The target is a DUF3489 domain-containing protein from Azospirillum.

Target sequence: MPVYLIHDDTVTAHTTTRGLPADALLIRSEEELAASGLSLPRLTALWNALPGVLSKRFKTRASAVHGLWTGLQKLEPTPPPADDSTPAISKQAQVIVLLRREQGASLDEIVAATGWQKHTVRGAISGALRKRLGLTIESIRTDAGRVYRIVDAG

Starting binder: SSFRERLRRFLMRMLRRFVRRLRRAKSPRELMDEFFKAMKELEAFQKELLRRASPEERAAIHEVVDEIDDELEDDFEELRAR

Here is the predicted structure of the unmutated complex.
Amino acid sequence: MPVYLIHDDTVTAHTTTRGLPADALLIRSEEELAASGLSLPRLTALWNALPGVLSKRFKTRASAVHGLWTGLQKLEPTPPPADDSTPAISKQAQVIVLLRREQGASLDEIVAATGWQKHTVRGAISGALRKRLGLTIESIRTDAGRVYRIVDAG
Amino acid sequence: SSFRERLRRFLMRMLRRFVRRLRRAKSPRELMDEFFKAMKELEAFQKELLRRASPEERAAIHEVVDEIDDELEDDFEELRAR
Repeated sequence: MPVYLIHDDTVTAHTTTRGLPADALLIRSEEELAASGLSLPRLTALWNALPGVLSKRFKTRASAVHGLWTGLQKLEPTPPPADDSTPAISKQAQVIVLLRREQGASLDEIVAATGWQKHTVRGAISGALRKRLGLTIESIRTDAGRVYRIVDAG
Repeated sequence: SSFRERLRRFLMRMLRRFVRRLRRAKSPRELMDEFFKAMKELEAFQKELLRRASPEERAAIHEVVDEIDDELEDDFEELRAR
């Protein structure tokens, strides 16, 4: 069953919850959509944002919930991130992938990928990655912020 | 603000204590251990501040703690490079 991510005034379908923003509304059923607290105008806006639909006004919230749910069943799920790996990926593993890039990753990029606050990211790098996993990570302050990169065979 | 200034002054005293401990480290392992300990102490302090903070104070706490975190990491990297 796909999971539907509602963020701002858009909705996308996903086959997994991994990597989705922590502040996003996730919907798995019509009942969850009905219980979501979304207003009639928001539900109508989401319907009108679906590809290929005709613009529509719903008279009742119940009809908007049902209509939107029916329309969501036609969405194609968002493909997984472009890589050839299939193992289950934690947020920590995603951070490691970012840090292994030639350019590394800025603090802001890591925050965006994980949904963590900055202090949580700094703690994860220091505690989980450097101390517990023994990764050699360089850290450079730039005009655009601090950038981290894993250094192989240190 | 007066709150921001007082917080910064307090955290700068903490930072100076952390740096003294880092400078006393006699091995790369000891330096890493002291850095991790300092990060955990600062994180715990930030968490406590945020528990009691007013909405206005929360922004100042995030800003000042971010500054101190960054300065601590600069000091660590300088010492590690020796």

All structures and binding effects described here are computed predictions, not laboratory measurements.

## Variant 1

Q: The starting binder is the first template. Its Asp70, in helix 3, forms salt bridges with target Arg122, Arg141 and Arg146. What does Asp70→Ser do?

A: It is predicted to diminish binding greatly, leaving no reliable pose. Serine is short and neutral, so it probably cannot hold this arginine cluster.

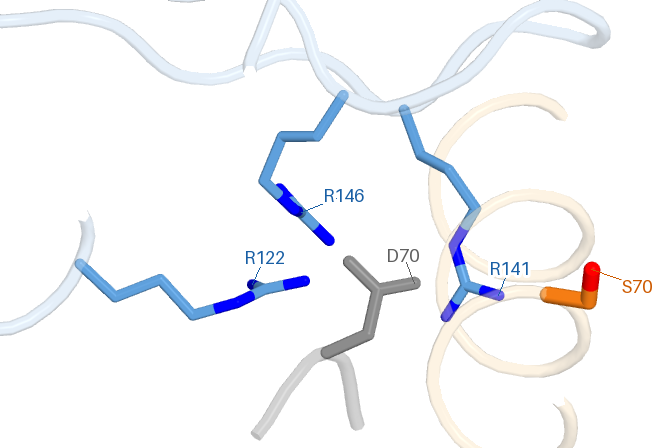
Asp70→Ser near target Arg122, Arg141 and Arg146, with the old side chain gray, the new one orange and target residues blue. Here and below, any dashes link polar atoms that lie close in one sampled model; the text follows the consensus of the predictions, so the two can differ.

## Variant 2

Q: In binder helix 3, His62 grazes target Gln117 and Asp69 rests against target Arg122. How does His62→Pro/Asp69→Phe fare?

A: It comes out far behind in the prediction, with no dependable placement. Proline may disrupt the helix or phenylalanine may crowd the interface; their effects cannot be separated.

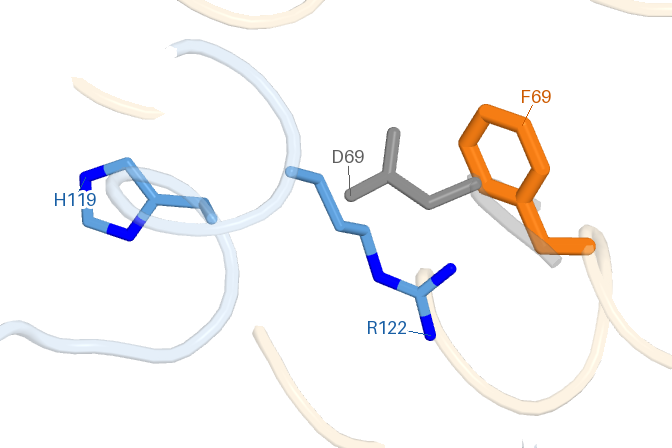
Asp69→Phe beside target His119 and Arg122.

## Variant 3

Q: Further along that helix, binder Phe76 brushes target Arg130, while Glu77 pairs with that arginine and touches target Ser139. What follows from Phe76→Gln/Glu77→Trp?

A: The pair is predicted to be very damaging, and the binding mode becomes uncertain. Losing the salt bridge is a plausible cause, though either edit could contribute.

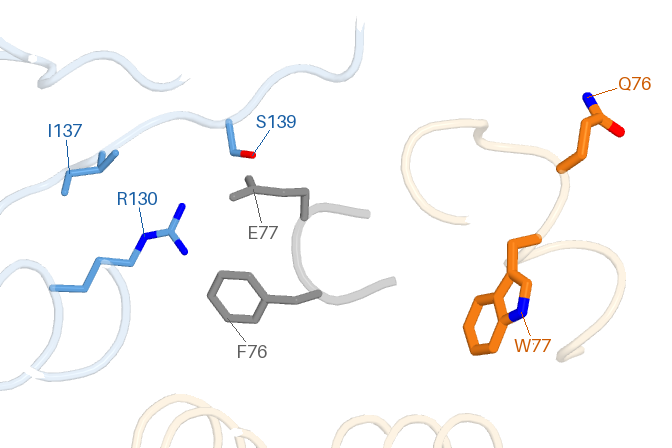
Phe76→Gln/Glu77→Trp near target Arg130, Ile137 and Ser139.

## Variant 4

Q: Binder Asp74 forms salt bridges with target Arg141 and Arg146. What is the effect of Asp74→Trp?

A: Predicted binding diminishes sharply, and no trustworthy complex emerges. The large indole ring may not fit beside these arginines.

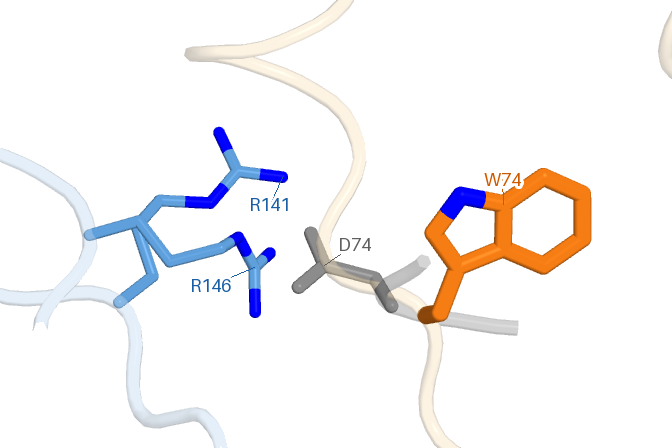
Asp74→Trp with target Arg141 and Arg146.

## Variant 5

Q: Binder Asp69 lies against target Arg122 without forming a salt bridge. What happens with Asp69→Leu?

A: This edit is predicted to boost binding, and the variant becomes the template. Leu69 still contacts Arg122, and binder Met32 gains contact with target Lys131. Leucine may cover the arginine's hydrocarbon stem better than aspartate does.

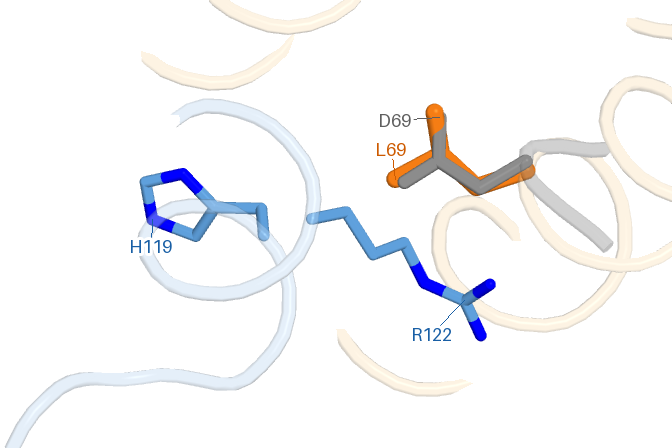
Asp69→Leu beside target His119 and Arg122.

## Variant 6

Q: In the new template, Asp66 of helix 3 pairs with target Lys118 and Arg122. How does Asp66→Arg compare?

A: It falls far behind in the prediction, without a convincing pose. Reversing the charge likely turns attraction into repulsion.

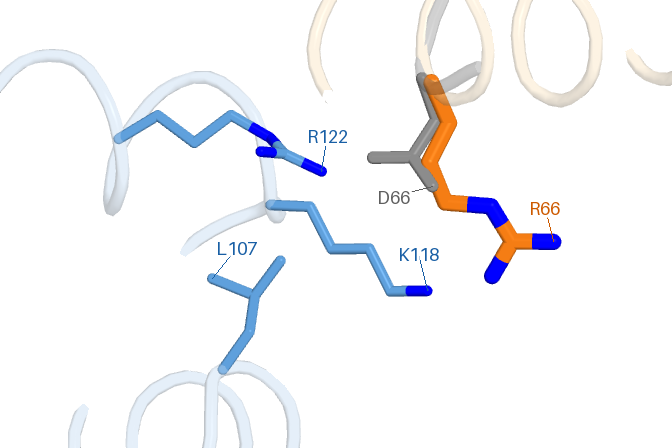
Asp66→Arg near target Leu107, Lys118 and Arg122.

## Variant 7

Q: Near the binder's C-terminus, Arg80 sits close to the like-charged target Arg130 and hydrogen-bonds to the backbone of target Ile137. What does Arg80→Phe bring?

A: The edit is predicted to be severely damaging, with no clear docking position. Any relief from repulsion may be outweighed by losing the hydrogen bond or placing a ring against a polar surface.

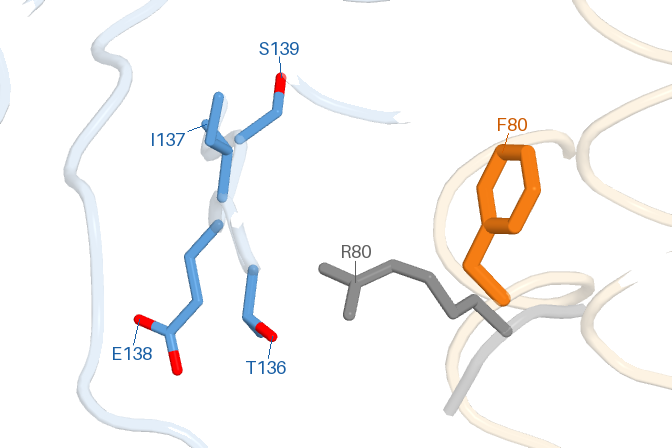
Arg80→Phe by target Thr136, Ile137, Glu138 and Ser139.

## Variant 8

Q: Binder Asp70 engages its arginine cluster, while Glu73 pairs with target Arg122, Arg130 and Arg146 and hydrogen-bonds to target Ser139 and Tyr148. What about Asp70→Glu/Glu73→Ser?

A: Together they are predicted to diminish binding drastically, and the pose is unresolved. Glu70 keeps the charge but may reach too far, while Ser73 cannot form salt bridges. Either could be responsible.

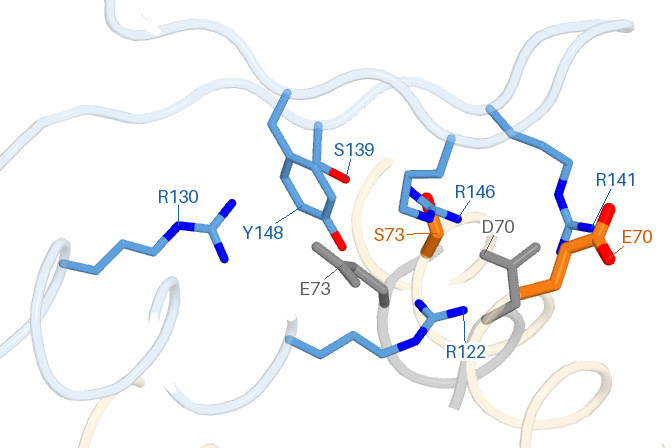
Asp70→Glu/Glu73→Ser among target Arg122, Arg130, Arg141, Arg146 and Tyr148.

## Variant 9

Q: Phe36, in binder helix 2, lies across target Ser126, Gly127 and Lys131, and binder Phe76 skims target Arg130. Where does Phe36→Asp/Phe76→Tyr land?

A: It comes out ahead in the prediction, so both edits enter the template. Asp36 hydrogen-bonds to Ser126 and the Gly127 backbone and forms a salt bridge with Lys131, while Tyr76 remains marginal. Binder Glu77 also gains contact with target Glu138. The new polar bonds suggest that Asp36 suits this site, but neither edit is tested alone.

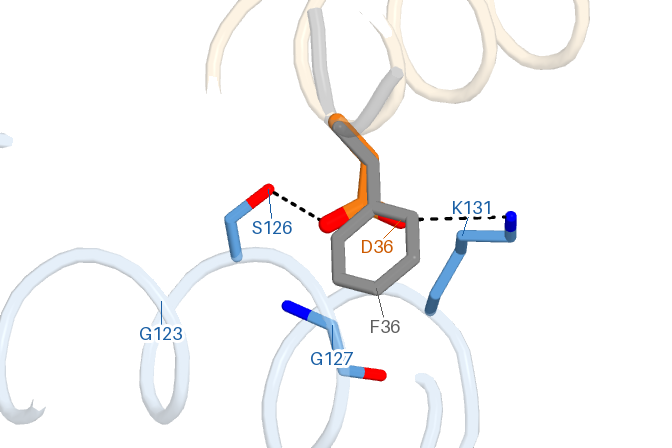
Phe36→Asp beside target Gly123, Ser126, Gly127 and Lys131.

## Variant 10

Q: Leu50, in binder helix 2, has no persistent contact with the target. What comes of Leu50→Glu?

A: It is predicted to be tolerated, with essentially no change, and is not carried forward. Glu50 also finds no lasting partner, which probably explains the indifference.

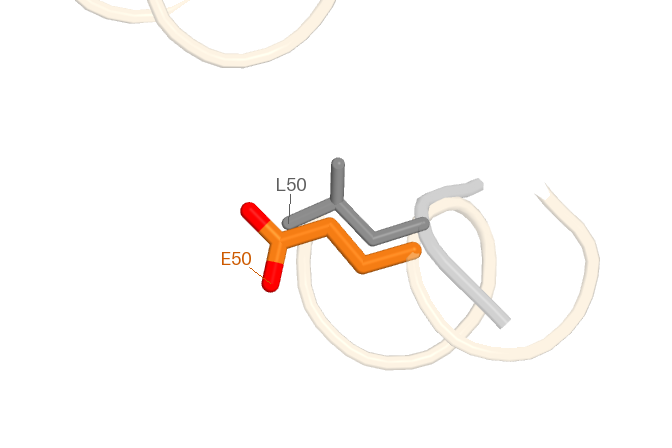
Leu50→Glu, with no target residue close enough to draw.

## Variant 11

Q: Binder Phe35, in helix 2, leans on target Ser126. How does Phe35→Tyr perform?

A: This variant comes out behind in the prediction. Tyr35 still touches Ser126, but binder Glu73 loses its salt bridge to target Arg130 while gaining contact with target Ser139, and binder Glu77 leaves target Glu138. The added hydroxyl may shift the interface unfavorably.

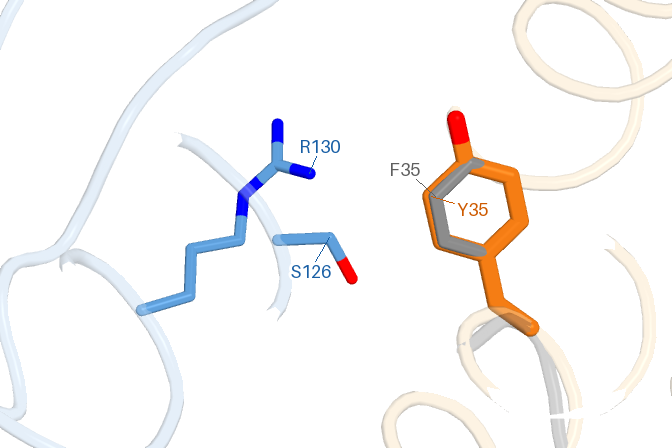
Phe35→Tyr near target Ser126 and Arg130.

## Variant 12

Q: Binder Glu77 now pairs with target Arg130, touches target Glu138, and hydrogen-bonds to the side chain and backbone of target Ser139. What does Glu77→Tyr do?

A: A large loss of binding is predicted, with no secure pose. A neutral ring probably cannot replace the carboxylate's combination of charge pairing and hydrogen bonding.

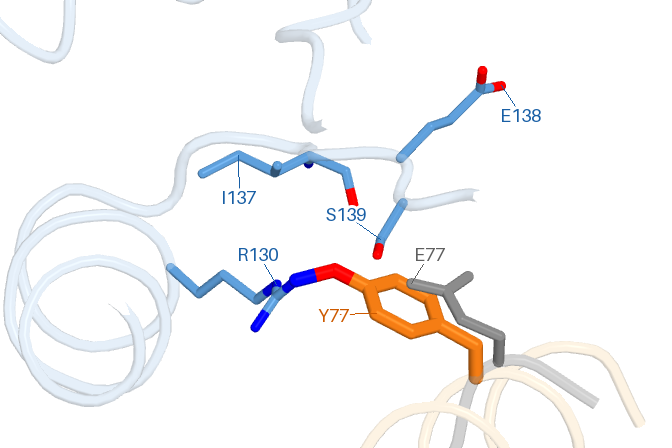
Glu77→Tyr near target Arg130, Ile137, Glu138 and Ser139.

## Variant 13

Q: Starting again from binder Glu77, with its bonds to target Arg130 and Ser139, how does Glu77→Lys fare?

A: It too is predicted to be highly damaging, leaving the placement in doubt. Lysine cannot accept those hydrogen bonds and may repel Arg130. All the replacements here point to a need for the carboxylate.

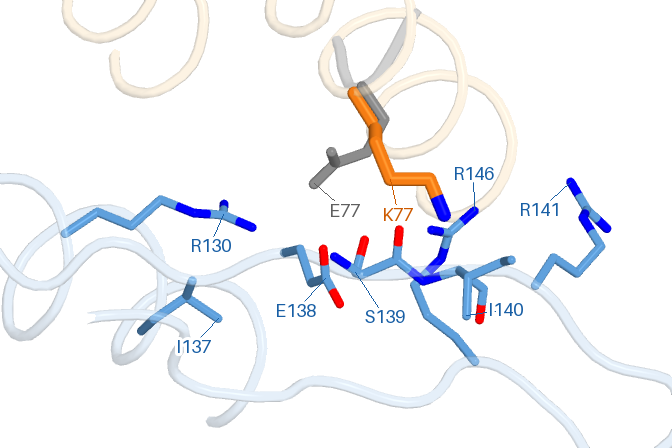
Glu77→Lys near target Arg130, Glu138, Ser139 and Arg141.

## Variant 14

Q: Binder Asp74 still pairs with target Arg141 and Arg146. What is the result of Asp74→Asn?

A: The prediction is about level, and the template keeps aspartate. Asn74 gives up both salt bridges but rests against Arg141, a packing contact that binder Asp70 loses. Binder Glu43 gains a hydrogen bond to target His119. Set beside the tryptophan result, this suggests that compact, polar character matters more here than charge.

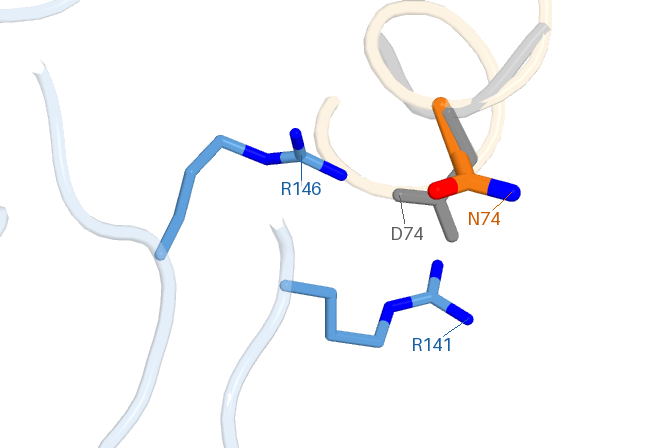
Asp74→Asn with target Arg141 and Arg146.

## Variant 15

Q: Binder Leu69 nestles against target Arg122. How does Leu69→Glu compare?

A: It is predicted to be tolerated, without a clear gain, so leucine stays. Glu69 preserves the contact and adds a salt bridge to Arg122. Since both residues fare better than the original aspartate appears to, adequate contact along the arginine may count for more than charge.

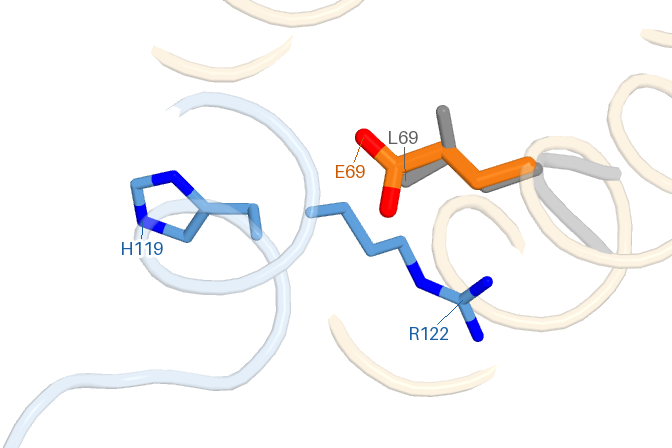
Leu69→Glu beside target His119 and Arg122.

## Variant 16

Q: Binder Asp36 bonds to target Ser126, Gly127 and Lys131, and binder Glu73 to target Arg122, Arg130, Ser139, Arg146 and Tyr148. What happens with Asp36→Glu/Glu73→His?

A: The variant comes out far behind in the prediction, with no credible binding mode. Histidine removes a central negative charge, and the longer Glu36 may misalign its hydrogen bonds. Their separate effects are unknown.

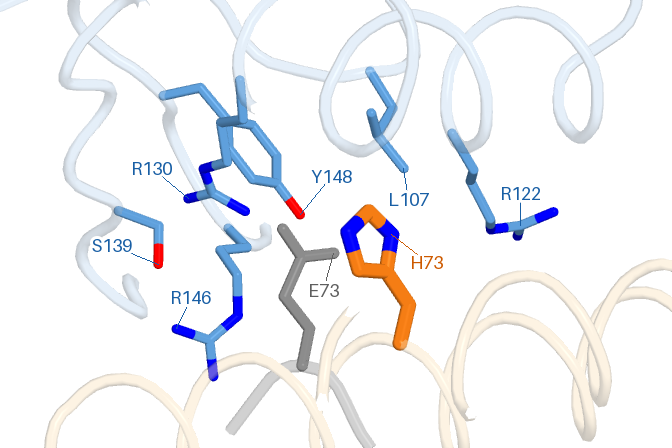
Glu73→His among target Arg122, Arg130, Ser139, Arg146 and Tyr148.

## Variant 17

Q: Gln46, in binder helix 2, makes only glancing contact with target His119. What does Gln46→Val do?

A: The edit is predicted to be advantageous and joins the template. Val46 sits against His119, which also gains contact with binder Leu69 and a hydrogen bond from binder Glu43. Binder Glu73 loses its salt bridge to target Arg130, but snugger packing around the histidine ring seems to outweigh that.

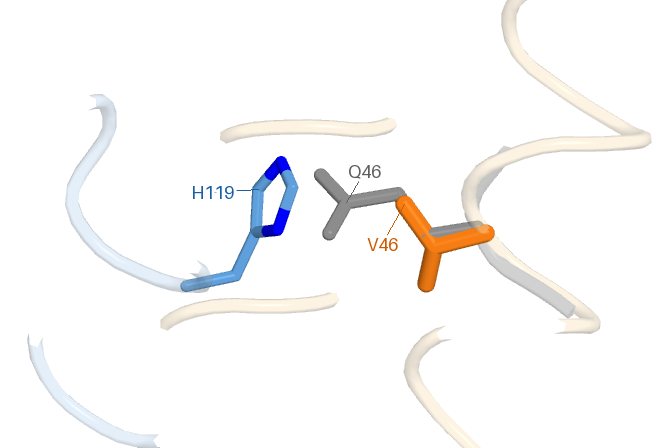
Gln46→Val beside target His119.

## What the predictions favor

The best design is variant 17, which carries Phe36→Asp/Gln46→Val/Asp69→Leu/Phe76→Tyr. It comes out far ahead of the starting binder in the prediction, with a confidently modelled interface.

Final binder: SSFRERLRRFLMRMLRRFVRRLRRAKSPRELMDEFDKAMKELEAFVKELLRRASPEERAAIHEVVDEILDELEDDYEELRAR

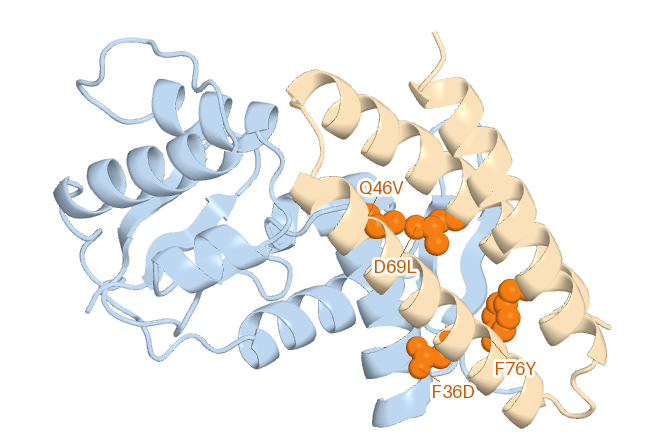
The final complex, with the target pale blue, the binder pale orange and the side chains that differ from the start as orange spheres.

The predictions favor an acidic face on binder helix 3. Asp66 meets target Lys118 and Arg122, Asp70 meets target Arg122, Arg141 and Arg146, and Glu77 meets target Arg130 and Ser139. Glu73, bonded to target Arg122 and Tyr148, also looks important, although it is only changed alongside other edits.

Around this core, binder position 74 accepts a compact aspartate or asparagine, and position 69 takes leucine or glutamate against target Arg122. On binder helix 2, the predictions favor valine at 46 against target His119 and phenylalanine at 35 against target Ser126. Aspartate at 36, introduced together with Tyr76, appears to suit target Ser126 and Lys131.

The edits to avoid, by these predictions, are charge reversal at binder positions 66 and 77, serine at 70, tyrosine at 35, and the aromatic replacements tried at 74, 77 and 80.